User: The target is an orphan protein from Gammaproteobacteria, possibly just one domain of it.

Target sequence: MELYKQEFGQNFDLGFDFKDHPYLIDKSWHNDQCPSFYFKVGEQYYVLWVDYADVEQREEDTPRYVIVEAINEGTSELPEVYAGGGKIVFECEGYTDLKLFLACSQQSHVTH

Starting nanobody, numbered sequentially like the target: EVQLVESGGGLVQAGGSLRLSCVASGITISTLFLAWYRQPPGNERDWVATIFRQYTLYADSVKGRFTVSRDNAKNTLYLQMNSLEPEDTATYYCWDFNNKIWGQGTLVTVSS

Co-folded model of the target and the binder:
């Protein structure tokens, strides 16, 4: 069972199929407000926060999806990724815009 | 009060080129997730291209012909359009995903 479901419930709805985004690494923890996933864009780490679909279940008055800058305090082989104090670089309510951001961020870097 | 203002549209023959500009005010665009959309006559707005930092993504219909870029010193987003086809006829809009702001649009007409 996926980590975010272990931490937030088997029926937690991300609003997308997690398998479509294999570069997202689940770092969810039940003491946080919602599931979280880290990923890289080049050498920069980011954290995607996925809040509840139902606005009434959210602790913050923020959109469902929030992406913040993050720092890896571990190694590349054993990452320890933290989003605390990081700048929000993107946020949105629907998967359509999230999908565009993630797809754009994961483009190949070998171009002119 | 963030504003986006597009310019550079006009009438061009098929096979020709145009460069569109989107000048931002009230924000610094260097870290934003930005896009070009277009609305053909009588149709919905369609996504054309996105940019986040140095990463770009293009719709299949424009890939290889259009290039999105940014000049941070001029706070301006560009769309270089080459090998234009009549199907590229549309009003072109810049979009700021972070602030949820559309520009007013610039009309591009490609004649056969």
């Amino acid at each position: 069972m996926e980590l975010y479901k272990q931490e937030f419930g088997q029926n937690f709805d991300l609003g997308f199929d997690f398998k479509d985004h294999p570069y997202l690494i689940d770092k969810s923890w039940h003491n946080d407000q919602c599931p979280s996933f880290y990923f890289k864009v080049g050498e920069q780490y980011y954290v995607l926060w996925v809040d509840y679909a139902d606005v009434e279940q959210r602790e913050e008055d923020t959109p469902r999806y929030v992406i913040v800058e993050a720092i890896n305090e571990g190694t590349s082989e054993l990452p320890e990724v933290y989003a605390g104090g990081g700048k929000i670089v993107f946020e949105c309510e629907g998967y359509t815009d999230l999908k565009l951001f993630l797809a754009c961020s994961q483009q190949s870097h070998v171009t002119h | 009060e963030v504003q986006l203002v597009e310019s550079g549209g006009g009438l061009v023959q098929a096979g020709g080129s145009l460069r569109l500009s989107c000048v931002a005010s009230g924000i610094t665009i260097s870290t934003l997730f930005l896009a070009w959309y277009r609305q053909p006559p009588g149709n919905e707005r369609d996504w054309v291209a996105t940019i986040f930092r140095q990463y770009t993504l293009y719709a299949d219909s424009v890939k290889g012909r259009f290039t999105v870029s940014r000049d941070n010193a001029k706070n301006t987003l560009y769309l270089q359009m080459n090998s234009l086809e009549p199907e590229d006829t549309a009003t072109y809009y810049c979009w700021d995903f972070n602030n949820k702001i559309w520009g007013q649009g610039t009309l591009v007409t490609v004649s056969s």

Expert: Every structure and outcome here is a computational prediction, and nothing has been measured in an assay.

User: The first trial is F52M, in the binder's CDR2, where F52 packs against target Y46 and F101. Is the swap predicted to strengthen or weaken the complex?

Expert: It weakens the predicted complex greatly, leaving no reliable pose. Methionine is hydrophobic but flexible, and probably substitutes poorly for a flat ring against these aromatic residues.

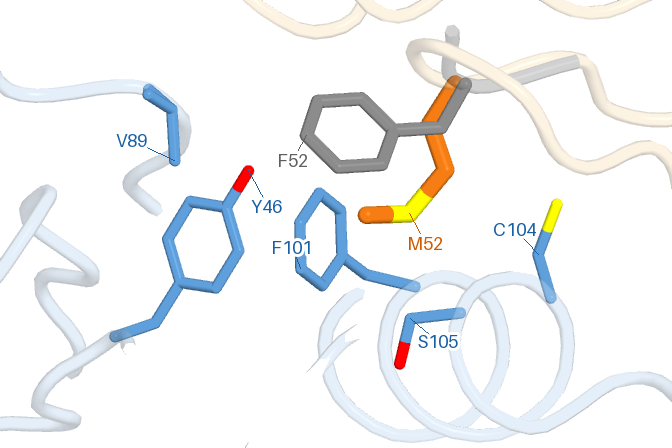
F52M laid onto the earlier pose near target Y46 and F101, with the old side chain gray, the new one orange and target residues blue. In every panel, a dashed line is a polar contact in that particular model; only those that persist from model to model count as bonds in the text.

User: In CDR3, binder N98 and K100 hydrogen-bond to the backbone of target V89 and E91, respectively. Does N98L/K100H strengthen the modelled hold?

Expert: No, predicted binding gets much weaker, with no trustworthy placement. Leucine's side chain cannot hydrogen-bond and histidine lacks lysine's reach, so either could loosen the attachment to this target strand.

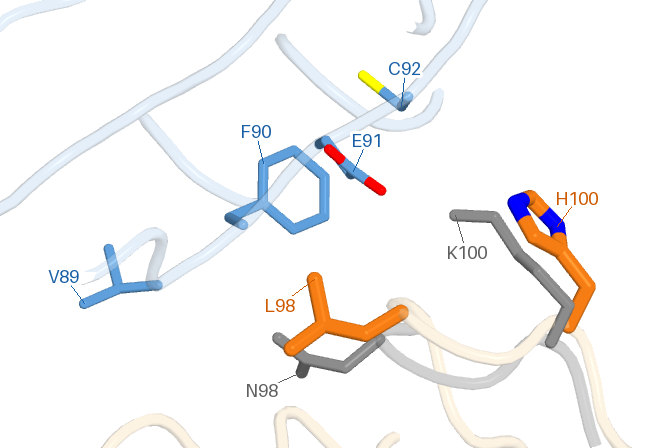
N98L/K100H laid onto the earlier pose beside target V89 and E91.

User: Binder F33, in CDR1, nestles against target F90, L100, F101 and C104. Give me a call on F33L: keep, cut, or indifferent?

Expert: Cut; predicted binding worsens sharply and the pose becomes uncertain. Leucine is smaller and lacks a ring, so it likely underfills this hydrophobic patch between strand and helix.

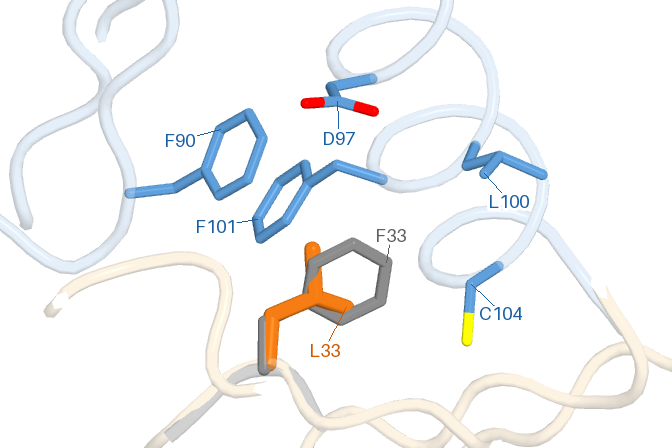
F33L with target F90, L100, F101 and C104.

User: Next is I51L/F52Y in CDR2. Binder I51 grazes target C104, and F52 rests on Y46 and F101. Does the variant gain or lose predicted affinity?

Expert: It loses a great deal, and the model cannot place it confidently. Tyrosine's hydroxyl may be awkward in this greasy spot, or leucine may disturb the loop's base. The pair doesn't tell us which.

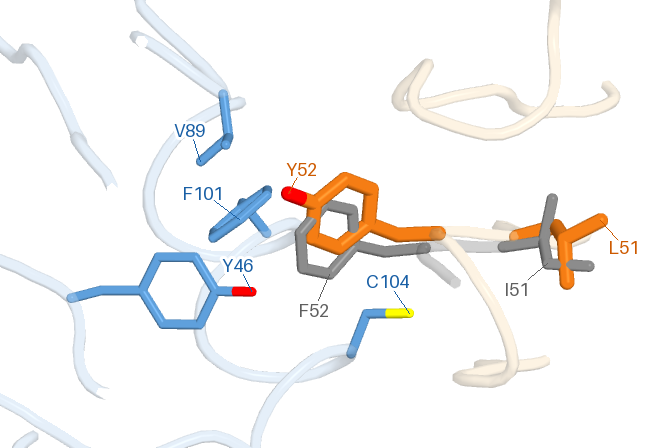
I51L/F52Y laid onto the earlier pose near target Y46, F101 and C104.

User: Binder R53 in CDR2 hydrogen-bonds to target Y46, while binder F97 in CDR3 packs against target F90 and D97. Would you expect R53W/F97R to loosen the hold?

Expert: Yes, the predicted hold loosens drastically, and no convincing pose remains. A charged arginine seems a poor partner for target F90, even with D97 nearby, though the bulky tryptophan could also be responsible.

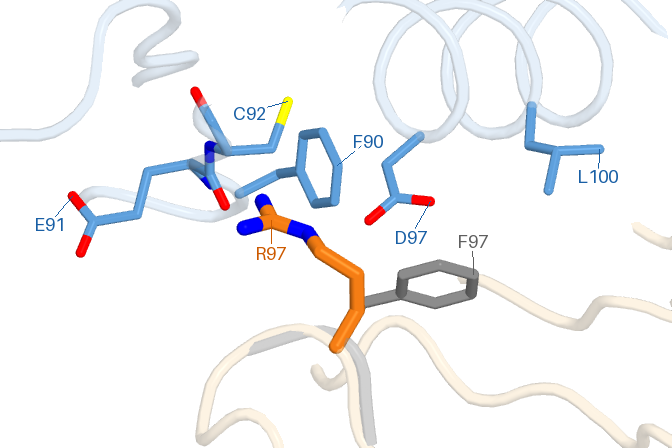
F97R laid onto the earlier pose near target F90 and D97.

User: In CDR2, binder T50 brushes target C104. Binder Y55 contacts target V41, C104 and H109 and hydrogen-bonds to the G42 backbone. Does T50S/Y55L strengthen or weaken the modelled complex?

Expert: It strengthens the modelled complex, and this variant becomes the current lead. S50 still only brushes C104, while L55 settles onto C104 and S105 in the target helix. Leucine may fit the helix well enough to outweigh the lost hydrogen bond, but serine's share is unknown.

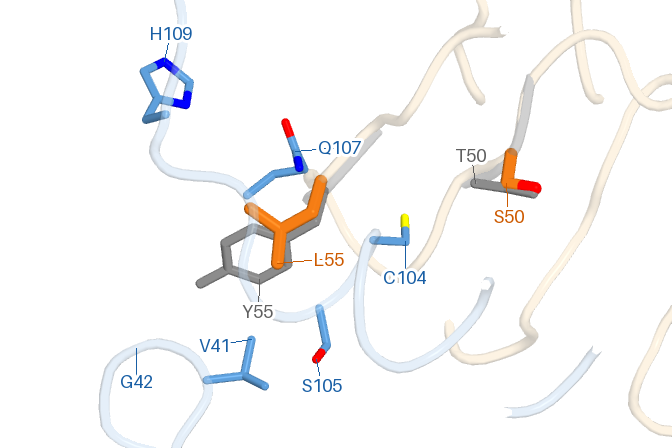
T50S/Y55L with target V41, G42, C104, S105 and H109.

User: On that lead, binder F33 still meets target F90, L100, F101 and C104, and F52 meets Y46 and F101. Does F33T/F52L strengthen the predicted hold?

Expert: No, predicted binding falls steeply, without a dependable pose. Both rings around target F101 give way to smaller side chains, probably leaving the center poorly packed.

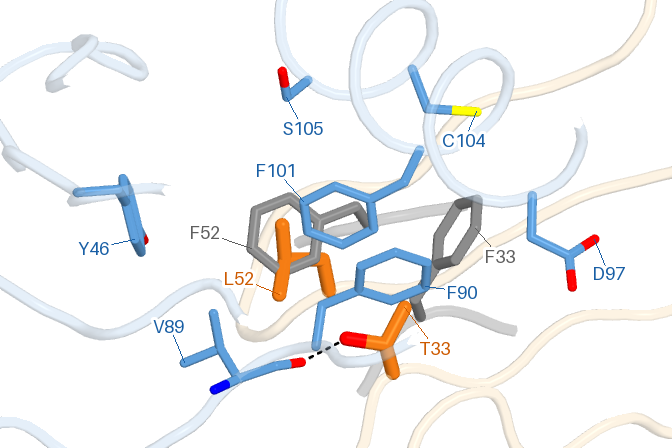
F33T/F52L with target Y46, F90, F101 and C104.

User: F33H/F52I replaces the same binder rings flanking target F101. Keep, cut, or indifferent?

Expert: Cut; predicted binding is far worse, again with no settled placement. Histidine keeps a ring but is smaller and more polar, and isoleucine has no flat face. Either could spoil the packing.

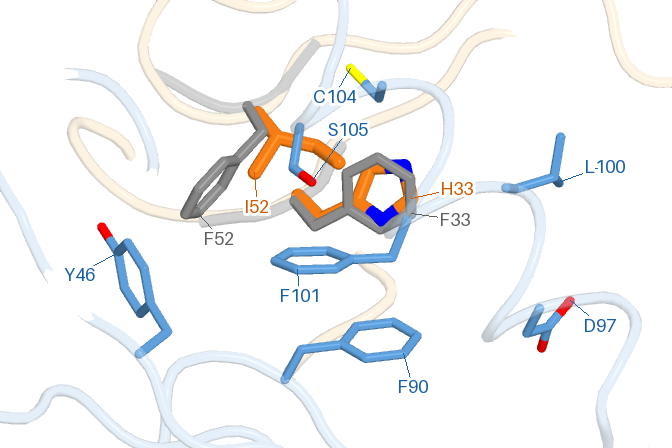
F33H/F52I laid onto the earlier pose near target Y46, F90 and F101.

User: Binder F97 lies against target F90 and D97, and N98 bonds to the target's V89 backbone. Does F97P/N98S gain or lose predicted affinity relative to the current lead?

Expert: It loses predicted affinity. P97 still touches F90 and D97, but S98 bonds to the E91 backbone instead of V89, and binder K100 loses its own bond to E91. This suggests CDR3 sits less favorably along the strand.

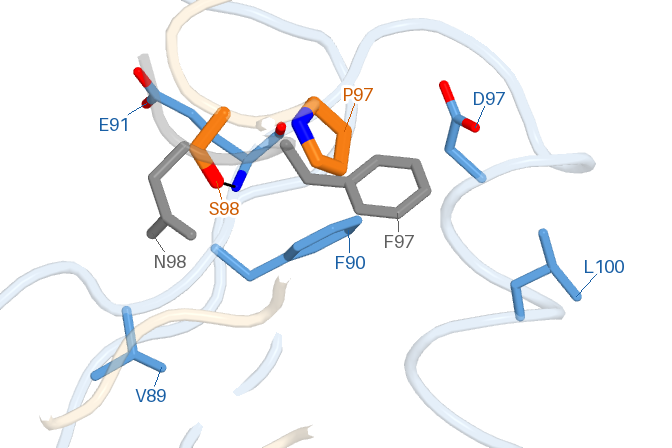
F97P/N98S with target V89, F90, E91 and D97.

User: Binder Q54, in CDR2, has no consistent contact with the target. Would you expect Q54T to loosen the hold?

Expert: No, the predicted hold is about the same, so the lead keeps Q54. T54 gains a hydrogen bond to target H109, but a bond to a loop at the interface's edge may do little more than replace one to water.

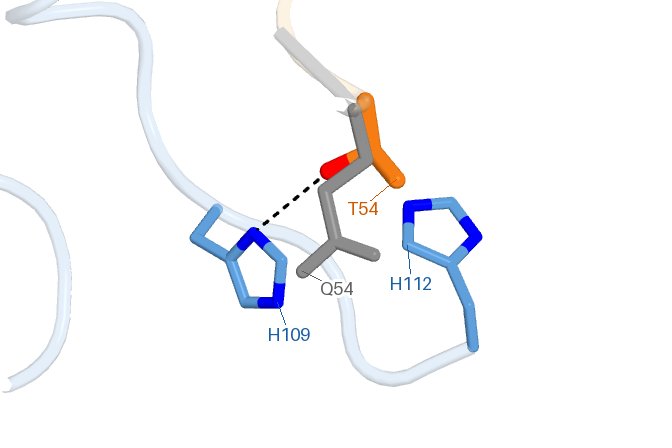
Q54T with target H109 and H112.

User: Binder L55 sits on target C104 and S105. Does L55I strengthen or weaken the predicted complex?

Expert: It weakens the predicted complex severely. I55 keeps C104 but trades S105 for Q107. Isoleucine is leucine's size but branches nearer the backbone, so shape seems to matter here beyond hydrophobicity.

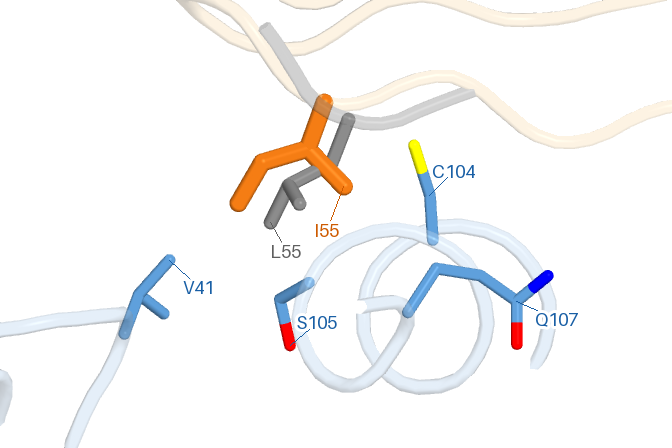
L55I with target C104, S105 and Q107.

User: F52M comes up again, now on the T50S/Y55L lead, where binder F52 packs against target Y46 and F101. Does it strengthen the modelled hold?

Expert: No, predicted binding gets weaker, though the drop is milder than before. M52 lies along F101, C104 and S105 and gives up Y46. A thin chain apparently follows the helix without also reaching the strand.

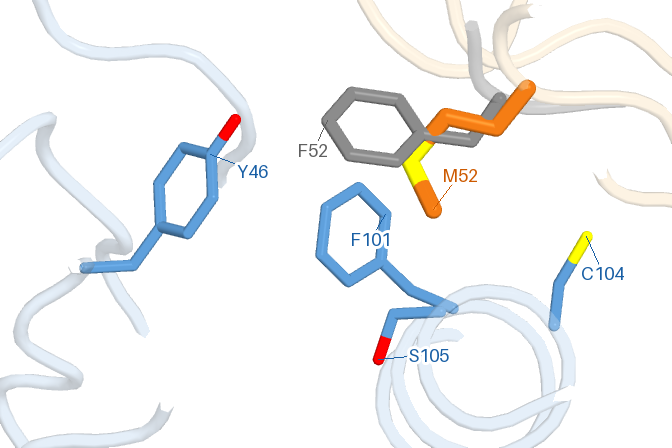
F52M with target Y46, F101, C104 and S105.

User: Binder L32, in CDR1, makes no lasting target contact, and in the current lead R53 only skims target Y46 and E69. What's the call on L32N/R53L?

Expert: Keep; predicted binding improves, making this the current lead. N32 also stays off the target, and L53 just skims Y46. The contacts don't explain the gain, and neither swap can be credited alone.

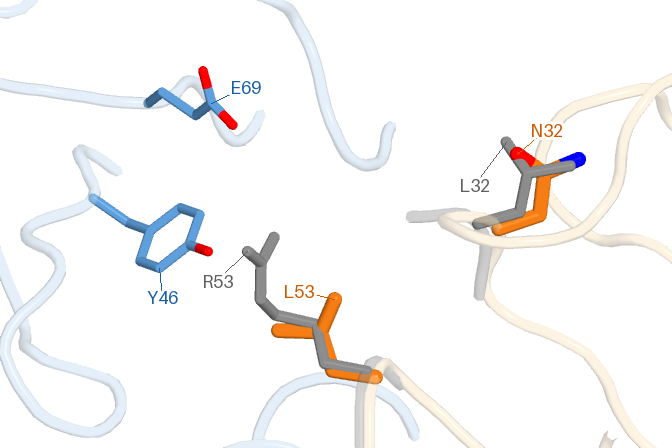
L32N/R53L with target Y46 and E69.

User: In this lead, binder F52 packs only on target F101, and T56 in CDR2 lightly touches target C104 and Q107. Does F52I/T56Y gain or lose predicted affinity?

Expert: It loses heavily, and no credible pose emerges. Removing the ring at 52 is a plausible cause, given the methionine results, but tyrosine at 56 could also crowd the end of the target helix.

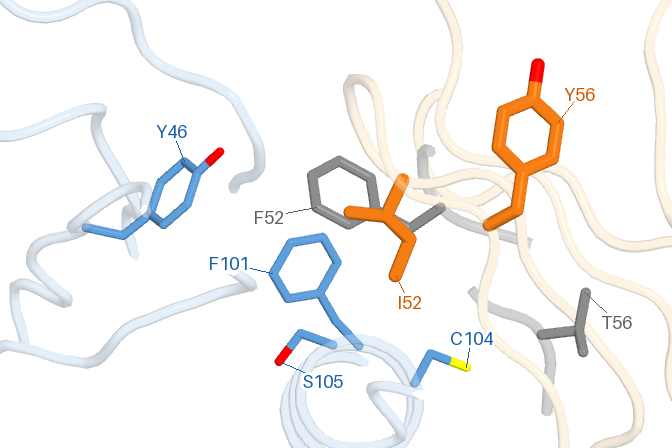
F52I/T56Y with target Y46, F101, C104 and S105.

User: Binder F33 occupies the patch of target F90, L100, F101 and C104, while binder F97 covers target F90 and D97. Would you expect F33W/F97I to loosen the hold?

Expert: Yes, the predicted hold loosens greatly and the placement is unreliable. Tryptophan may overfill a space suited to phenylalanine, or isoleucine may cover F90 poorly.

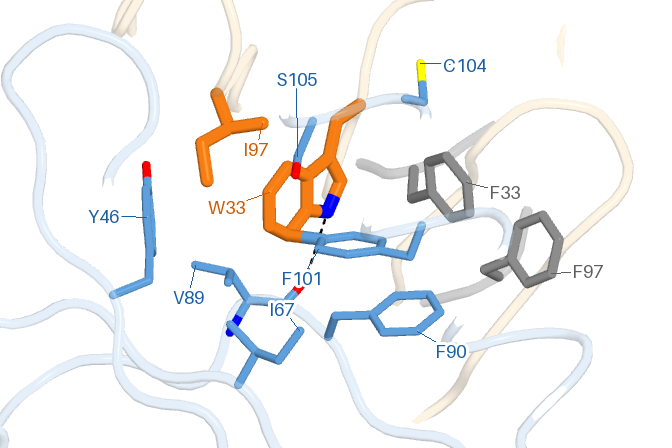
F33W/F97I with target F90, F101 and C104.

User: Binder T56 grazes target C104 and Q107, and N98 bonds to the target's V89 backbone. Does T56K/N98W strengthen or weaken the modelled complex?

Expert: It leaves the modelled complex much weaker, with its pose in doubt. Tryptophan is probably too bulky to mimic asparagine's close approach to the strand, although lysine's length and charge may contribute.

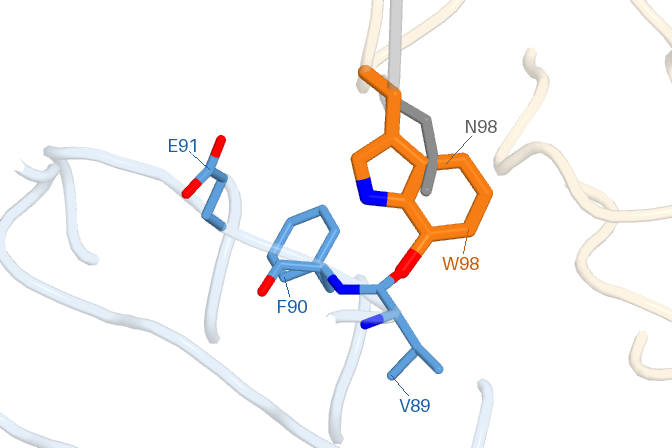
N98W with target V89, F90 and E91.

User: In CDR1, binder T31 now barely reaches target K87, and F33 still packs among F90, L100, F101 and C104. Does T31A/F33L strengthen the predicted hold?

Expert: No, predicted binding is far weaker, and the binder finds no clear position. F33L alone did the same to the starting design, so the missing ring is the likelier cause.

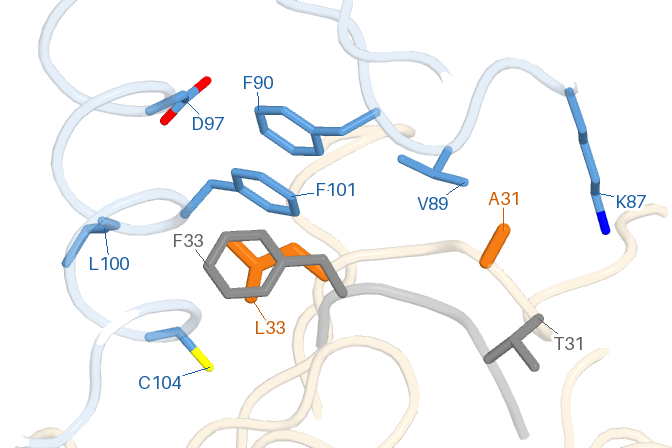
T31A/F33L with target K87, F90, L100, F101 and C104.

User: Binder F52 rests on target F101 in the current lead. Keep, cut, or indifferent on F52W?

Expert: Keep; predicted binding improves, and this is now the current lead. W52 retains F101 and extends to target V41, Y46, V89 and S105. Its broader ring system seems to span the gap between helix and strands that phenylalanine only partly fills.

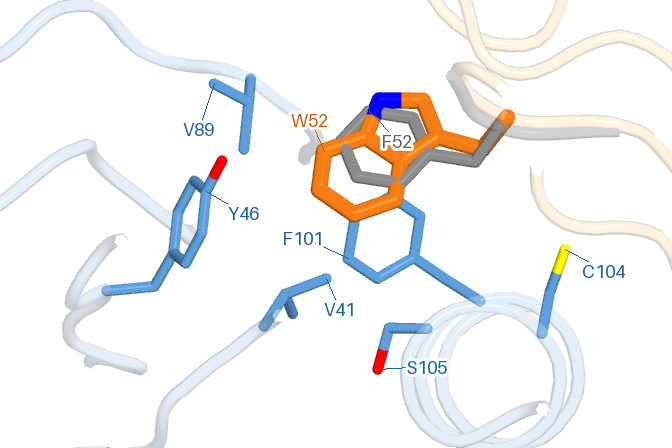
F52W with target V41, Y46, V89, F101 and S105.

User: Binder F97 still packs against target F90 and D97. Does F97P alone gain or lose predicted affinity?

Expert: It loses predicted affinity. P97 keeps F90 but loses target D97. Binder N98 picks up F90 and a bond to the E91 backbone, while K100 loses its bond there. K100 lost that bond with F97P/N98S too, suggesting that proline reshapes CDR3.

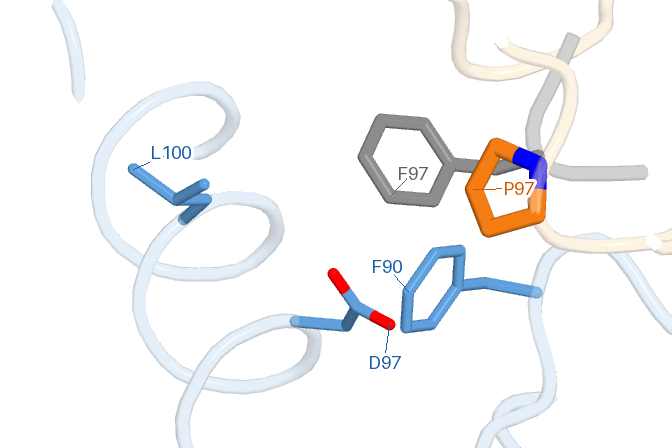
F97P with target F90, D97 and L100.

User: Which design is best overall?

Expert: The one carrying L32N/T50S/F52W/R53L/Y55L. It is predicted to bind far better than the start, with a confidently modelled interface.

Final sequence: EVQLVESGGGLVQAGGSLRLSCVASGITISTNFLAWYRQPPGNERDWVASIWLQLTLYADSVKGRFTVSRDNAKNTLYLQMNSLEPEDTATYYCWDFNNKIWGQGTLVTVSS

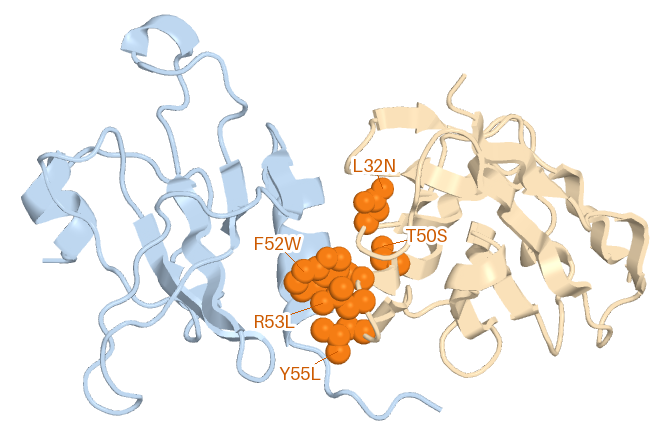
The whole final complex, with the target pale blue, the binder pale orange and side chains that differ from the start as orange spheres.

User: What does this target want from a binder?

Expert: The predictions favor hydrophobic, largely aromatic coverage of the target's helix around L100, F101 and C104 and the neighboring strands. At binder position 33 they favor phenylalanine, and at 52 tryptophan, whose benefit shows as a single swap. At 55 they favor leucine against the helix, though it arrived together with S50. Binder W47 on target L100, and L57 on target A103, C104 and Q107, complete this surface but are never varied.

In CDR3, the predictions favor F97 over target F90, with the polar N98 and K100 bonding to the backbone of target V89 and E91. The evidence for those polar residues comes only from paired swaps.

They disfavor smaller, ringless side chains at 33 and 52, isoleucine at 55 and proline at 97. Bulky replacements at 56 and 98 also fare badly, though only in combinations. An extra hydrogen bond from position 54 to the rim brings no clear predicted gain, so the fit of the hydrophobic center appears to matter more.